# Antibody Fv variants against a Nitrospira DUF3253 protein

The target was a DUF3253 domain-containing protein from Nitrospira, and the sequence used may be just one domain of it. The site considered here was mostly helical, bordered by strand and loop residues.

Target sequence: MVFPAIIVRVHHALEQLGTDCSMEELVTLCPELTWNQVFLAIDYLSRNGQIHVTLDGDRTYRVQAHHADTFSASSAVPAPL

Starting Fv: VH: QVQLQESGPGLVKPSETLSLTCTVSGFSGGYHTDHWVRQAPGKGLEWLGVINESGIYRYNTPFTSRLTISVDTSKNQFSLKLSSVTAADTAVYYCARMEDTIFQHWGQGTLVTVSS VL: EIVLTQSPDFQSVTPKEKVTITCRASQSVGSYLHWYQQKPDQSPKLLIKHATTLESGIPSRFSGSGSGTDFTLTINSLEAEDAATYYCQQSRKFPLTFGQGTKLEIK

Co-folded model of the target and the binder:
Amino acid sequence: MVFPAIIVRVHHALEQLGTDCSMEELVTLCPELTWNQVFLAIDYLSRNGQIHVTLDGDRTYRVQAHHADTFSASSAVPAPL
Amino acid sequence: QVQLQESGPGLVKPSETLSLTCTVSGFSGGYHTDHWVRQAPGKGLEWLGVINESGIYRYNTPFTSRLTISVDTSKNQFSLKLSSVTAADTAVYYCARMEDTIFQHWGQGTLVTVSS
Amino acid sequence: EIVLTQSPDFQSVTPKEKVTITCRASQSVGSYLHWYQQKPDQSPKLLIKHATTLESGIPSRFSGSGSGTDFTLTINSLEAEDAATYYCQQSRKFPLTFGQGTKLEIK
Repeated sequence: MVFPAIIVRVHHALEQLGTDCSMEELVTLCPELTWNQVFLAIDYLSRNGQIHVTLDGDRTYRVQAHHADTFSASSAVPAPL
Repeated sequence: QVQLQESGPGLVKPSETLSLTCTVSGFSGGYHTDHWVRQAPGKGLEWLGVINESGIYRYNTPFTSRLTISVDTSKNQFSLKLSSVTAADTAVYYCARMEDTIFQHWGQGTLVTVSS
Repeated sequence: EIVLTQSPDFQSVTPKEKVTITCRASQSVGSYLHWYQQKPDQSPKLLIKHATTLESGIPSRFSGSGSGTDFTLTINSLEAEDAATYYCQQSRKFPLTFGQGTKLEIK
């Protein structure tokens, strides 16, 4: 799987989840991806403002897709890099 | 053409903090993650942890409480700090860059000896 | 944690002979199994990526096979320069792990 498709796959999993999750949980949601592929996708999505990343106490990260409003249309297109 | 080079003190006293810097030069062309791997004398390779350009990190389980990996993108550097060292932490320390799930680029390695 | 077990730990080999090194994973890693060569006092060097793909610049006498849990590195006609320690490494699951290594020496 090429990297642009990996980004889309991870972003879609977070959008479908609708809440935050740990990195471990996200890898479980994307069973066809390696943890490093997920980790790289999180880096890209975070730098593009498409997800929220917070540090959860025990030096682990939680991630969540950015929610723009109560009626988010997932048609918003971020600027490409 | 990516080149990685470890730097830092080669001798550290027990209970102190081991501190290393990896300087990266050259162009990767793609997305990457940066890692620390170590090798005790005569032993195999042990993965320590990873950091990405956003500063998001993950550590191998035995090192969770002692390891800190940081990135300074303005200097093209990432670093390792390992606190409370013992003789068991004596090893050659490698920085490595992973591209597409593969350790494509490795530093030369630097021996760090933990000794009184 | 996925344990990678290599066999043999050590082998003394005559030049020109075929060498086979195996790597068994405790859980499936799909094709996310890679082989590295490490000569004394050197950093590891990538040989085979994604189980079977020869890295650019690596001699064609090296080949990799397998998927899932059982993997093989083959050197079809050993050269003196191939004396080294060989490691398999999986990138499928956290934490990243290496095999214990296989040391090849020339008789």

All structures and binding outcomes were computed, not measured. Binder residues carry a VH or VL prefix, and numbering runs sequentially along each chain. Each trial was built on, and compared with, the best design so far, called the template.

## Trial 1

VH I51->V and VH S54->D in CDR-H2 were combined with VL R92->Y in CDR-L3. The starting Fv had no reliable placement on the target, so the old residues had no assignable contacts. Predicted binding was weaker, and the variant's placement was also too uncertain to show why.

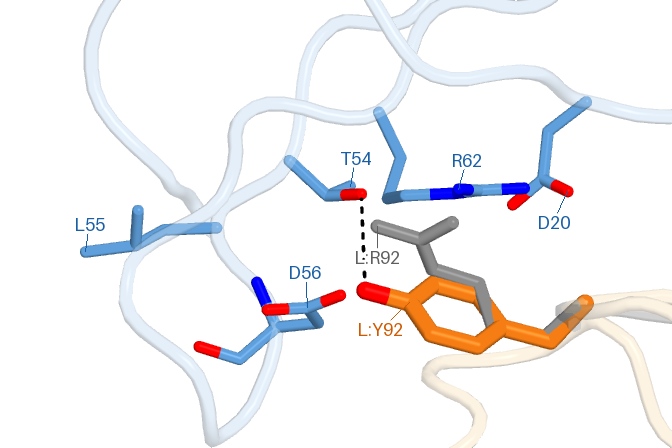
VL R92->Y near target D20, T54, L55, D56 and R62, with the old binder laid onto the new pose (old side chain gray, new one orange, target residues blue). In every panel, a dashed line is a polar contact in that particular model; the text counts only contacts that most of the models share.

## Trial 2

VH N52->H replaced a CDR-H2 amide, whose contacts were unknown, with an imidazole ring. Predicted affinity fell. Histidine was less favorable in this background, but no dependable pose emerged to explain it.

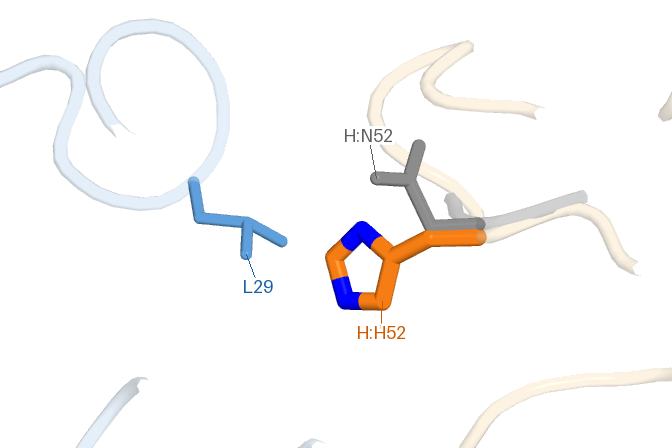
VH N52->H near target L29, with the old binder laid onto the new pose.

## Trial 3

VH I56->A trimmed a branched hydrophobic side chain in CDR-H2 to a methyl group. The variant was predicted to bind more weakly. Lost nonpolar surface was a possible cause, though neither design docked convincingly.

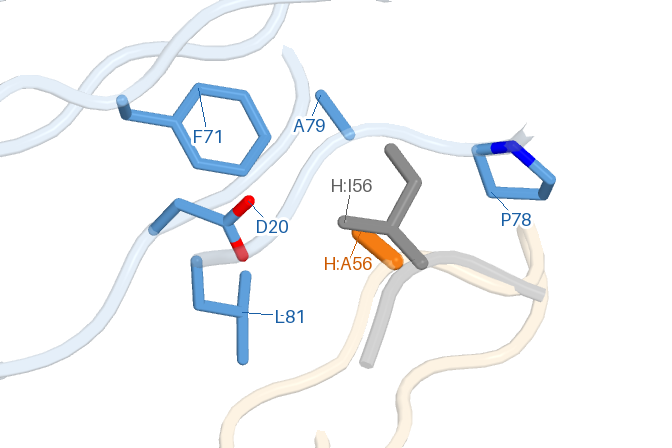
VH I56->A near target D20, F71, P78, A79 and L81, with the old binder overlaid on the new pose.

## Trial 4

VH T33->S removed a methyl group from CDR-H1, and VH S54->D added a negative charge to CDR-H2. Predicted binding weakened. The pose remained uncertain, and the two effects could not be separated.

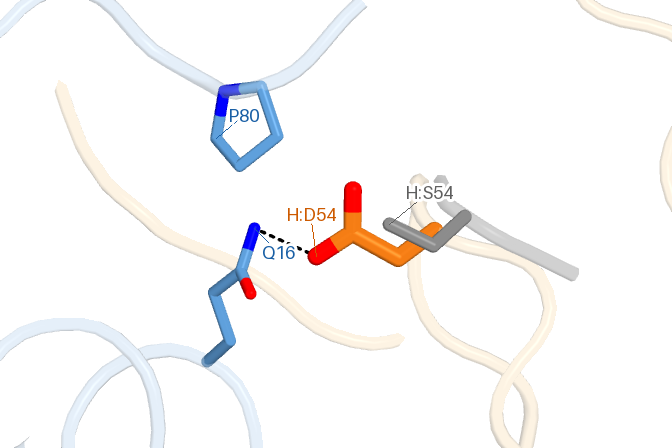
VH S54->D near target Q16 and P80, with the old binder overlaid on the new pose.

## Trial 5

VH N52->D and VL R92->Y both shifted the starting Fv toward negative charge, adding an acid and removing a base. Predicted affinity fell, with no trustworthy contacts to interpret. The starting Fv remained the template.

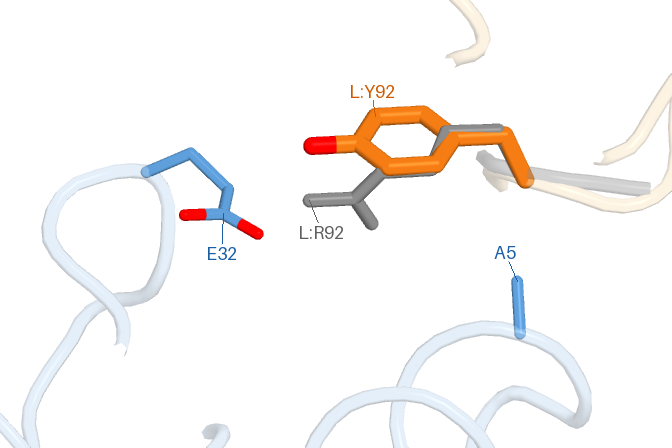
VL R92->Y near target A5 and E32, with the old binder laid onto the new pose.

## Trial 6

VH T101->D put a carboxylate in CDR-H3, where threonine had no established partner. Predicted affinity rose sharply, and this variant became the template.

The Fv now had a defined pose, in which VH D101 hydrogen-bonded to target T34 and Q37 and rested against T34. These residues lay where a loop entered a helix. Aspartate probably suited the spot because it accepts hydrogen bonds from hydroxyls and amides, and negative charge is often favorable near the start of a helix.

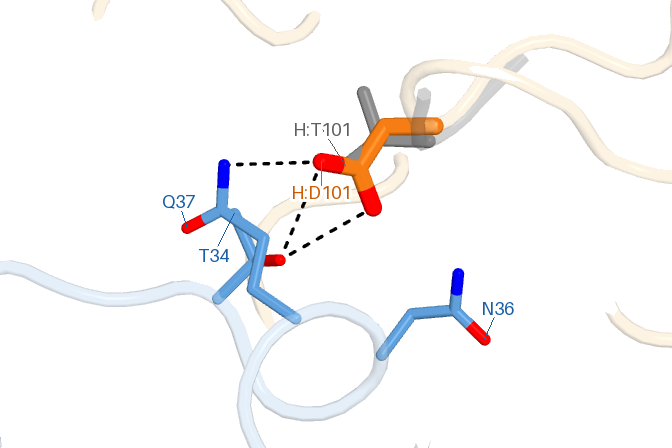
VH T101->D with target T34, N36 and Q37.

## Trial 7

VH E53->N, VH R58->A and VH D101->Y each removed a charge. VH E53 had formed a salt bridge with target R47 while lying near the like-charged target D43. VH R58 had paired with target E24 and touched F39, and VH D101 had bonded to target T34 and Q37.

Predicted binding was far weaker, and the pose became unreliable. Losing the aspartate was a likely contributor, although the lost salt bridges may also have mattered.

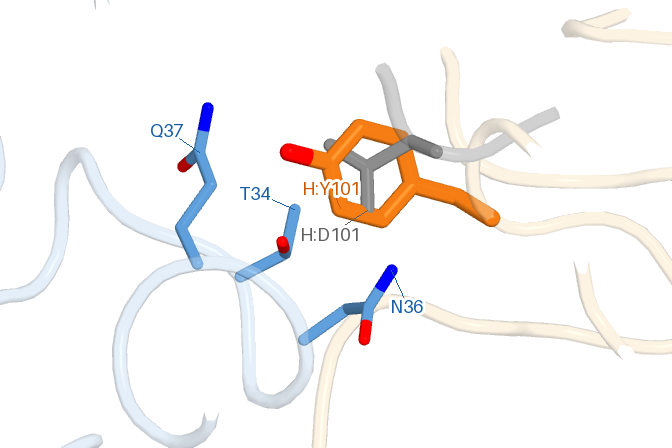
VH D101->Y with target T34, N36 and Q37.

## Trial 8

VH Y57->L was paired with VL S91->T. The tyrosine had lain against target R59 and Y61, while the serine had grazed target T34 and W35. The pair was predicted to bind more weakly.

VH L57 only brushed target F39 and Y61, and VL T91 stayed marginal. VH D101 traded its bond to target Q37 for one to N36, while target W35 lost packing from VH W47 and VL L96 but gained it from VH R58. This rearrangement may have cost more than it returned.

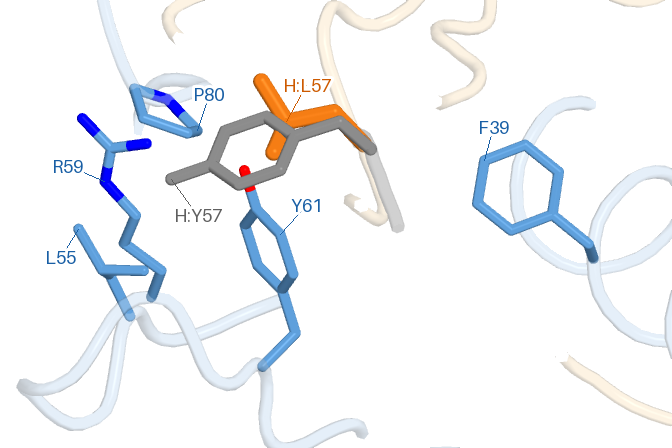
VH Y57->L with target F39, L55, R59, Y61 and P80.

## Trial 9

VH T33->S and VH Y57->A both shortened side chains. The threonine had hydrogen-bonded to target N36 and contacted F39 and L40, and the tyrosine had met target R59 and Y61. Predicted binding was stronger, and both substitutions entered the template.

VH S33 kept its contacts with target N36 and F39, VH A57 barely reached target Y61, and VH D101 added a bond to target N36. The smaller residues may have let the loops settle better, but neither could be credited alone.

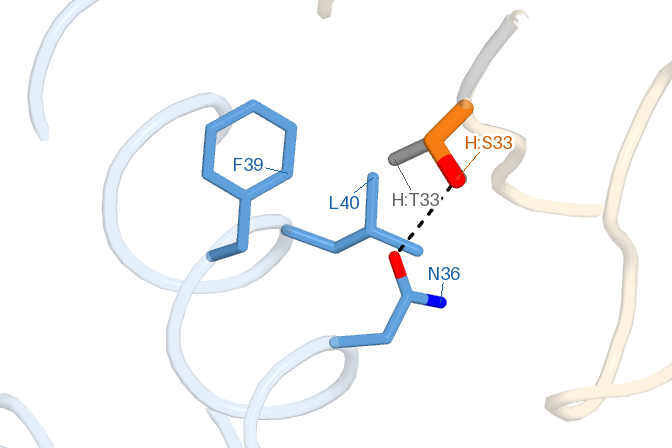
VH T33->S with target N36, F39 and L40.

## Trial 10

VL R92->K kept the charge of a residue that had hydrogen-bonded to the backbone of target P31 and L33. Predicted affinity was essentially unchanged, so the template retained arginine.

Lysine preserved those bonds and added a backbone-to-backbone bond with target W35, while VH D101 lost its bond to target N36. The gain and loss may have cancelled.

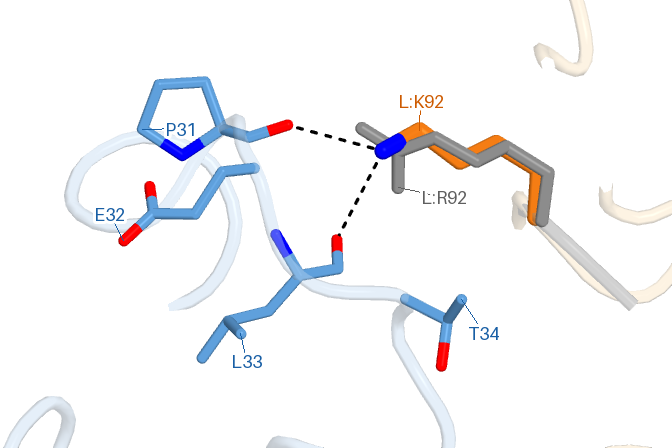
VL R92->K with target P31, E32, L33 and T34.

## Trial 11

VH D101->Y came with VL S91->R and VL R92->K. The aspartate had bonded to target T34, N36 and Q37, the serine had skimmed target T34, and the arginine had held the nearby target backbone.

Predicted affinity fell steeply, and no reliable pose remained. Since VL R92->K was tolerated alone, the likelier causes were the missing carboxylate and the bulk introduced near target T34.

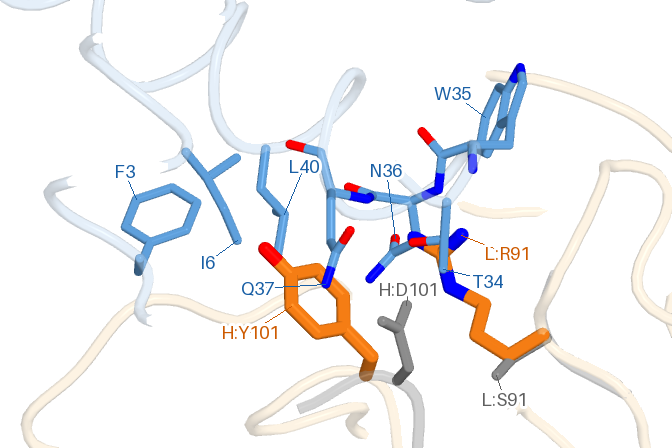
VH D101->Y and VL S91->R near target T34, W35, N36 and Q37, with the variant laid onto the earlier pose.

## Trial 12

The substitutions were VH V50->I, VL S91->P and VL F94->W. The valine had contacted target W35 and F39, the serine had grazed target T34, and the phenylalanine had leaned on target W35. This variant was predicted to bind far more weakly.

Those contacts persisted, and only the packing of VH S33 against target F39 disappeared, which hardly explained so large a drop. Crowding around target W35, or proline straining CDR-L3, remained possibilities.

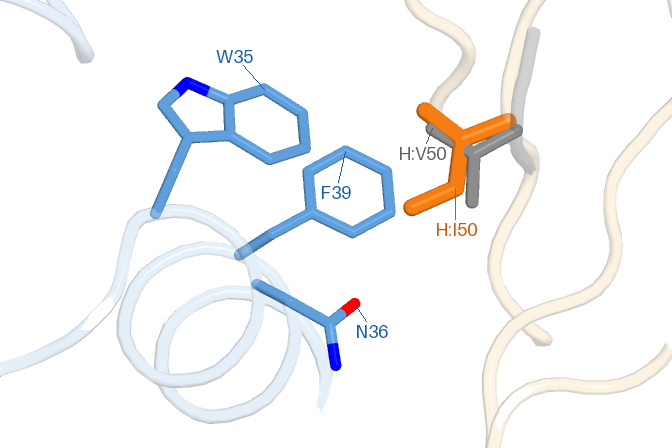
VH V50->I with target W35, N36 and F39.

## Trial 13

VH Y31->W and VH H32->V in CDR-H1 accompanied VL F94->Y. The old tyrosine had rested on target F3 and Y44, the histidine had brushed target L40, and the phenylalanine had met target W35. Predicted binding was weaker.

VH W31 kept target F3 but exchanged Y44 for P78 and P80, while the other two positions kept their partners. Tyrosine may have fitted better between the target's aromatic rings, although that substitution was not isolated.

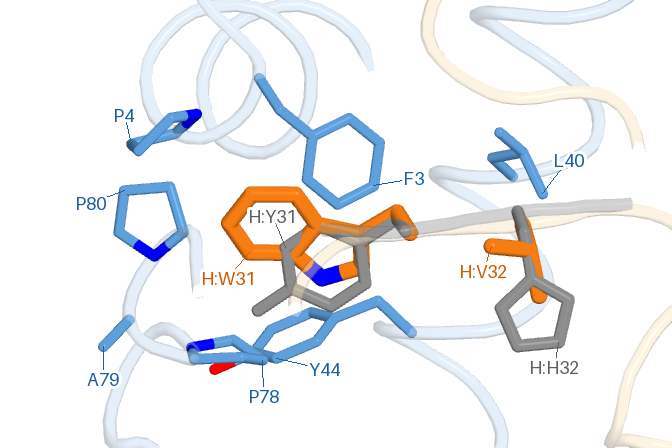
VH Y31->W and VH H32->V with target F3, L40, Y44, P78 and P80.

## Trial 14

VH I56->S was combined with VH D101->G. The isoleucine had covered a hydrophobic patch of target M23, F39, V53 and Y61, and the aspartate had bonded to target T34, N36 and Q37. Predicted affinity fell sharply.

The Fv adopted a different pose, with VH S56 making no consistent contact and VH G101 just reaching target R9. Removing a nonpolar anchor and a polar one together probably left too little to hold the earlier orientation.

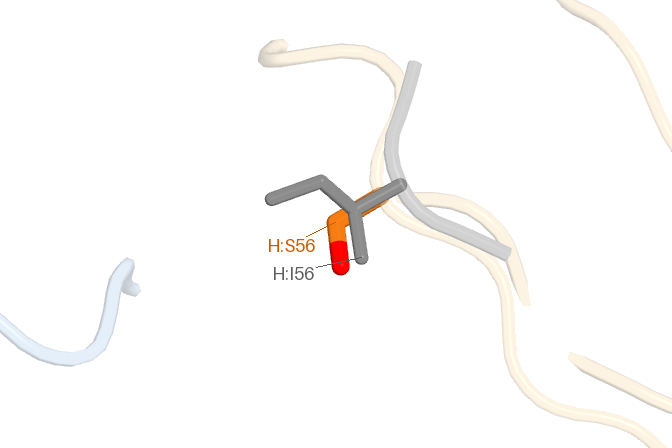
VH I56->S, with the old binder laid onto the new pose and no target residue close enough to draw.

## Trial 15

VH G55->E, VH R58->K and VL F94->M were tried together. The glycine had grazed target Y61, the arginine had engaged target E24 and F39, and the phenylalanine had touched target W35. Predicted binding stayed about the same, and the template was kept.

VH K58 retained the salt bridge to target E24 and, like VL M94, lay against target W35. VH E55 remained peripheral. Preserving the charge pairing and nonpolar contact apparently sufficed.

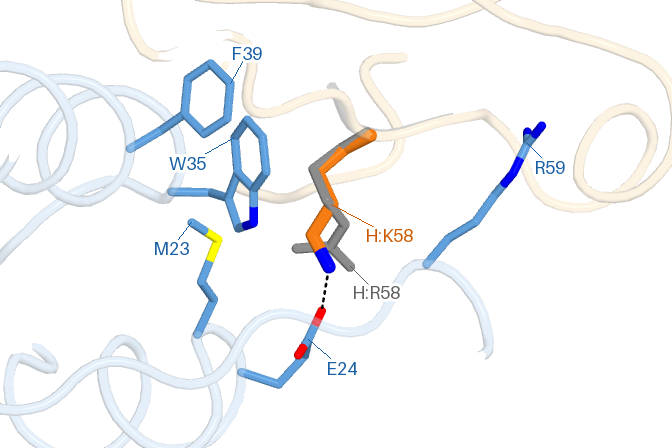
VH R58->K with target M23, E24, W35, F39 and R59.

## Trial 16

VH Y31->V, VH V50->Q and VH M98->S altered all three VH loops. The tyrosine had contacted target F3 and Y44, the valine target W35 and F39, and the methionine target N36.

Predicted binding was much weaker, and the Fv could no longer be placed with confidence. Smaller or more polar side chains probably gave up too much packing at once.

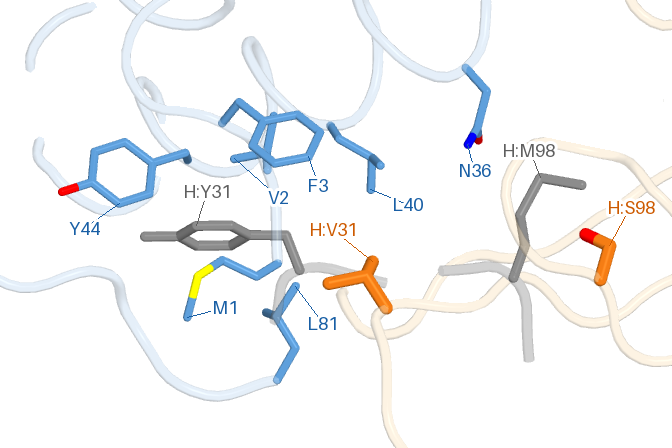
VH Y31->V and VH M98->S with target F3, N36, L40 and Y44.

## Trial 17

VH I56->N, VH Y59->R and VH D101->F were combined. The isoleucine had covered the patch around target F39 and Y61, the tyrosine had lain against target R59, and the aspartate had bonded to target T34, N36 and Q37.

Predicted affinity dropped steeply, leaving no credible pose. Each substitution was a plausible mismatch: an amide on a nonpolar patch, a positive charge beside another, and a ring unable to replace the carboxylate's hydrogen bonds.

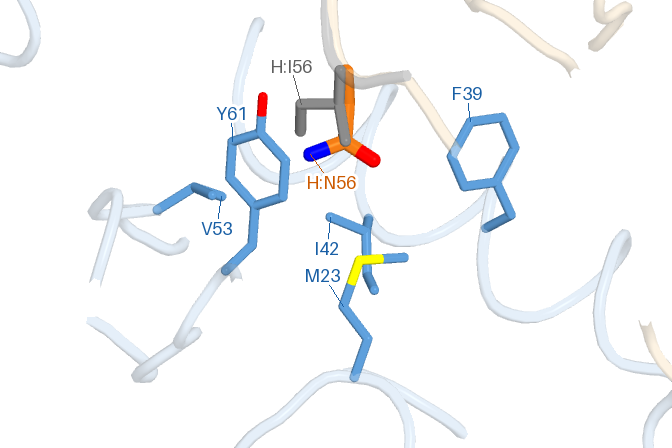
VH I56->N near target M23, F39, I42, V53 and Y61, with the variant laid onto the earlier pose.

## Trial 18

VH N52->F and VH R58->H came with VL R92->L. The asparagine had touched target F39 and D43, VH R58 had engaged target E24 and F39, and VL R92 had bonded to the backbone of target P31 and L33. The variant was predicted to bind more tightly and became the template.

VH F52 spanned target F39, L40 and D43, while VH H58 kept target F39 but lacked the salt bridge. VL L92 rested on target T34 and made a backbone-to-backbone bond with target W35. The backbones of VH E53 and VH A57 gained bonds to target D43 and Y61, respectively, although VH S33 and VH V50 lost packing. A better-seated CDR-H2 was a plausible reason, but no substitution was isolated.

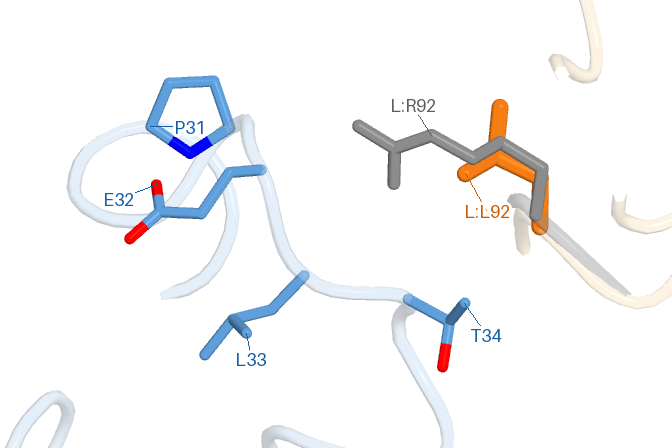
VL R92->L with target P31, E32, L33 and T34.

## The resulting design and the target's preferences

The trial 18 design was the best overall, with far stronger predicted binding than the start and a confidently modelled interface. It carried VH T33->S, VH N52->F, VH Y57->A, VH R58->H, VH T101->D and VL R92->L.

Final Fv: VH: QVQLQESGPGLVKPSETLSLTCTVSGFSGGYHSDHWVRQAPGKGLEWLGVIFESGIAHYNTPFTSRLTISVDTSKNQFSLKLSSVTAADTAVYYCARMEDDIFQHWGQGTLVTVSS VL: EIVLTQSPDFQSVTPKEKVTITCRASQSVGSYLHWYQQKPDQSPKLLIKHATTLESGIPSRFSGSGSGTDFTLTINSLEAEDAATYYCQQSLKFPLTFGQGTKLEIK

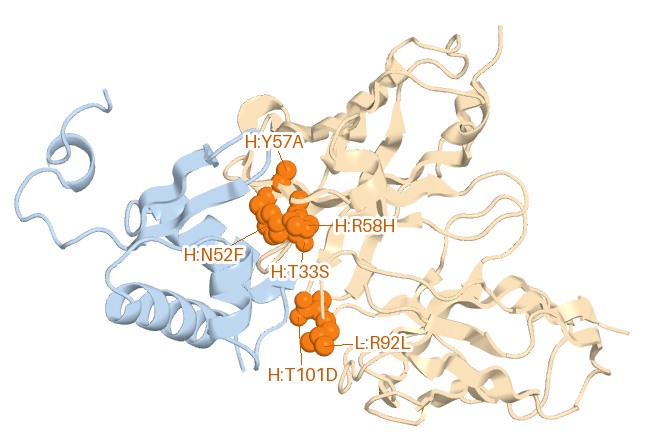
The whole final complex, with the target pale blue, the binder pale orange and side chains that differ from the start as orange spheres.

The predictions most clearly favored aspartate at VH 101, accepting hydrogen bonds from target T34, N36 and Q37. They also favored nonpolar cover for the target's aromatics: VH F52 and VH I56 around target F39, VH Y31 on target F3 and Y44, and VL F94 on target W35, where methionine also appeared acceptable. Evidence for these came mainly from combined substitutions.

Polar partners completed the modelled interface, with VH S33 facing target N36, VH E53 pairing with target R47, VH S54 bonding to target D43, and framework VH L67 and VH T68 bonding to target R59. VL 92 accommodated basic or aliphatic side chains, and the best design needed neither a ring at VH 57 nor the salt bridge to target E24.

The predictions disfavored every combination that removed VH D101, made VH 50 or VH 56 polar, or replaced VH Y31 or VL S91. Overall, they favored an uncrowded carboxylate at the start of the target helix, with well-fitted hydrophobic side chains along its face.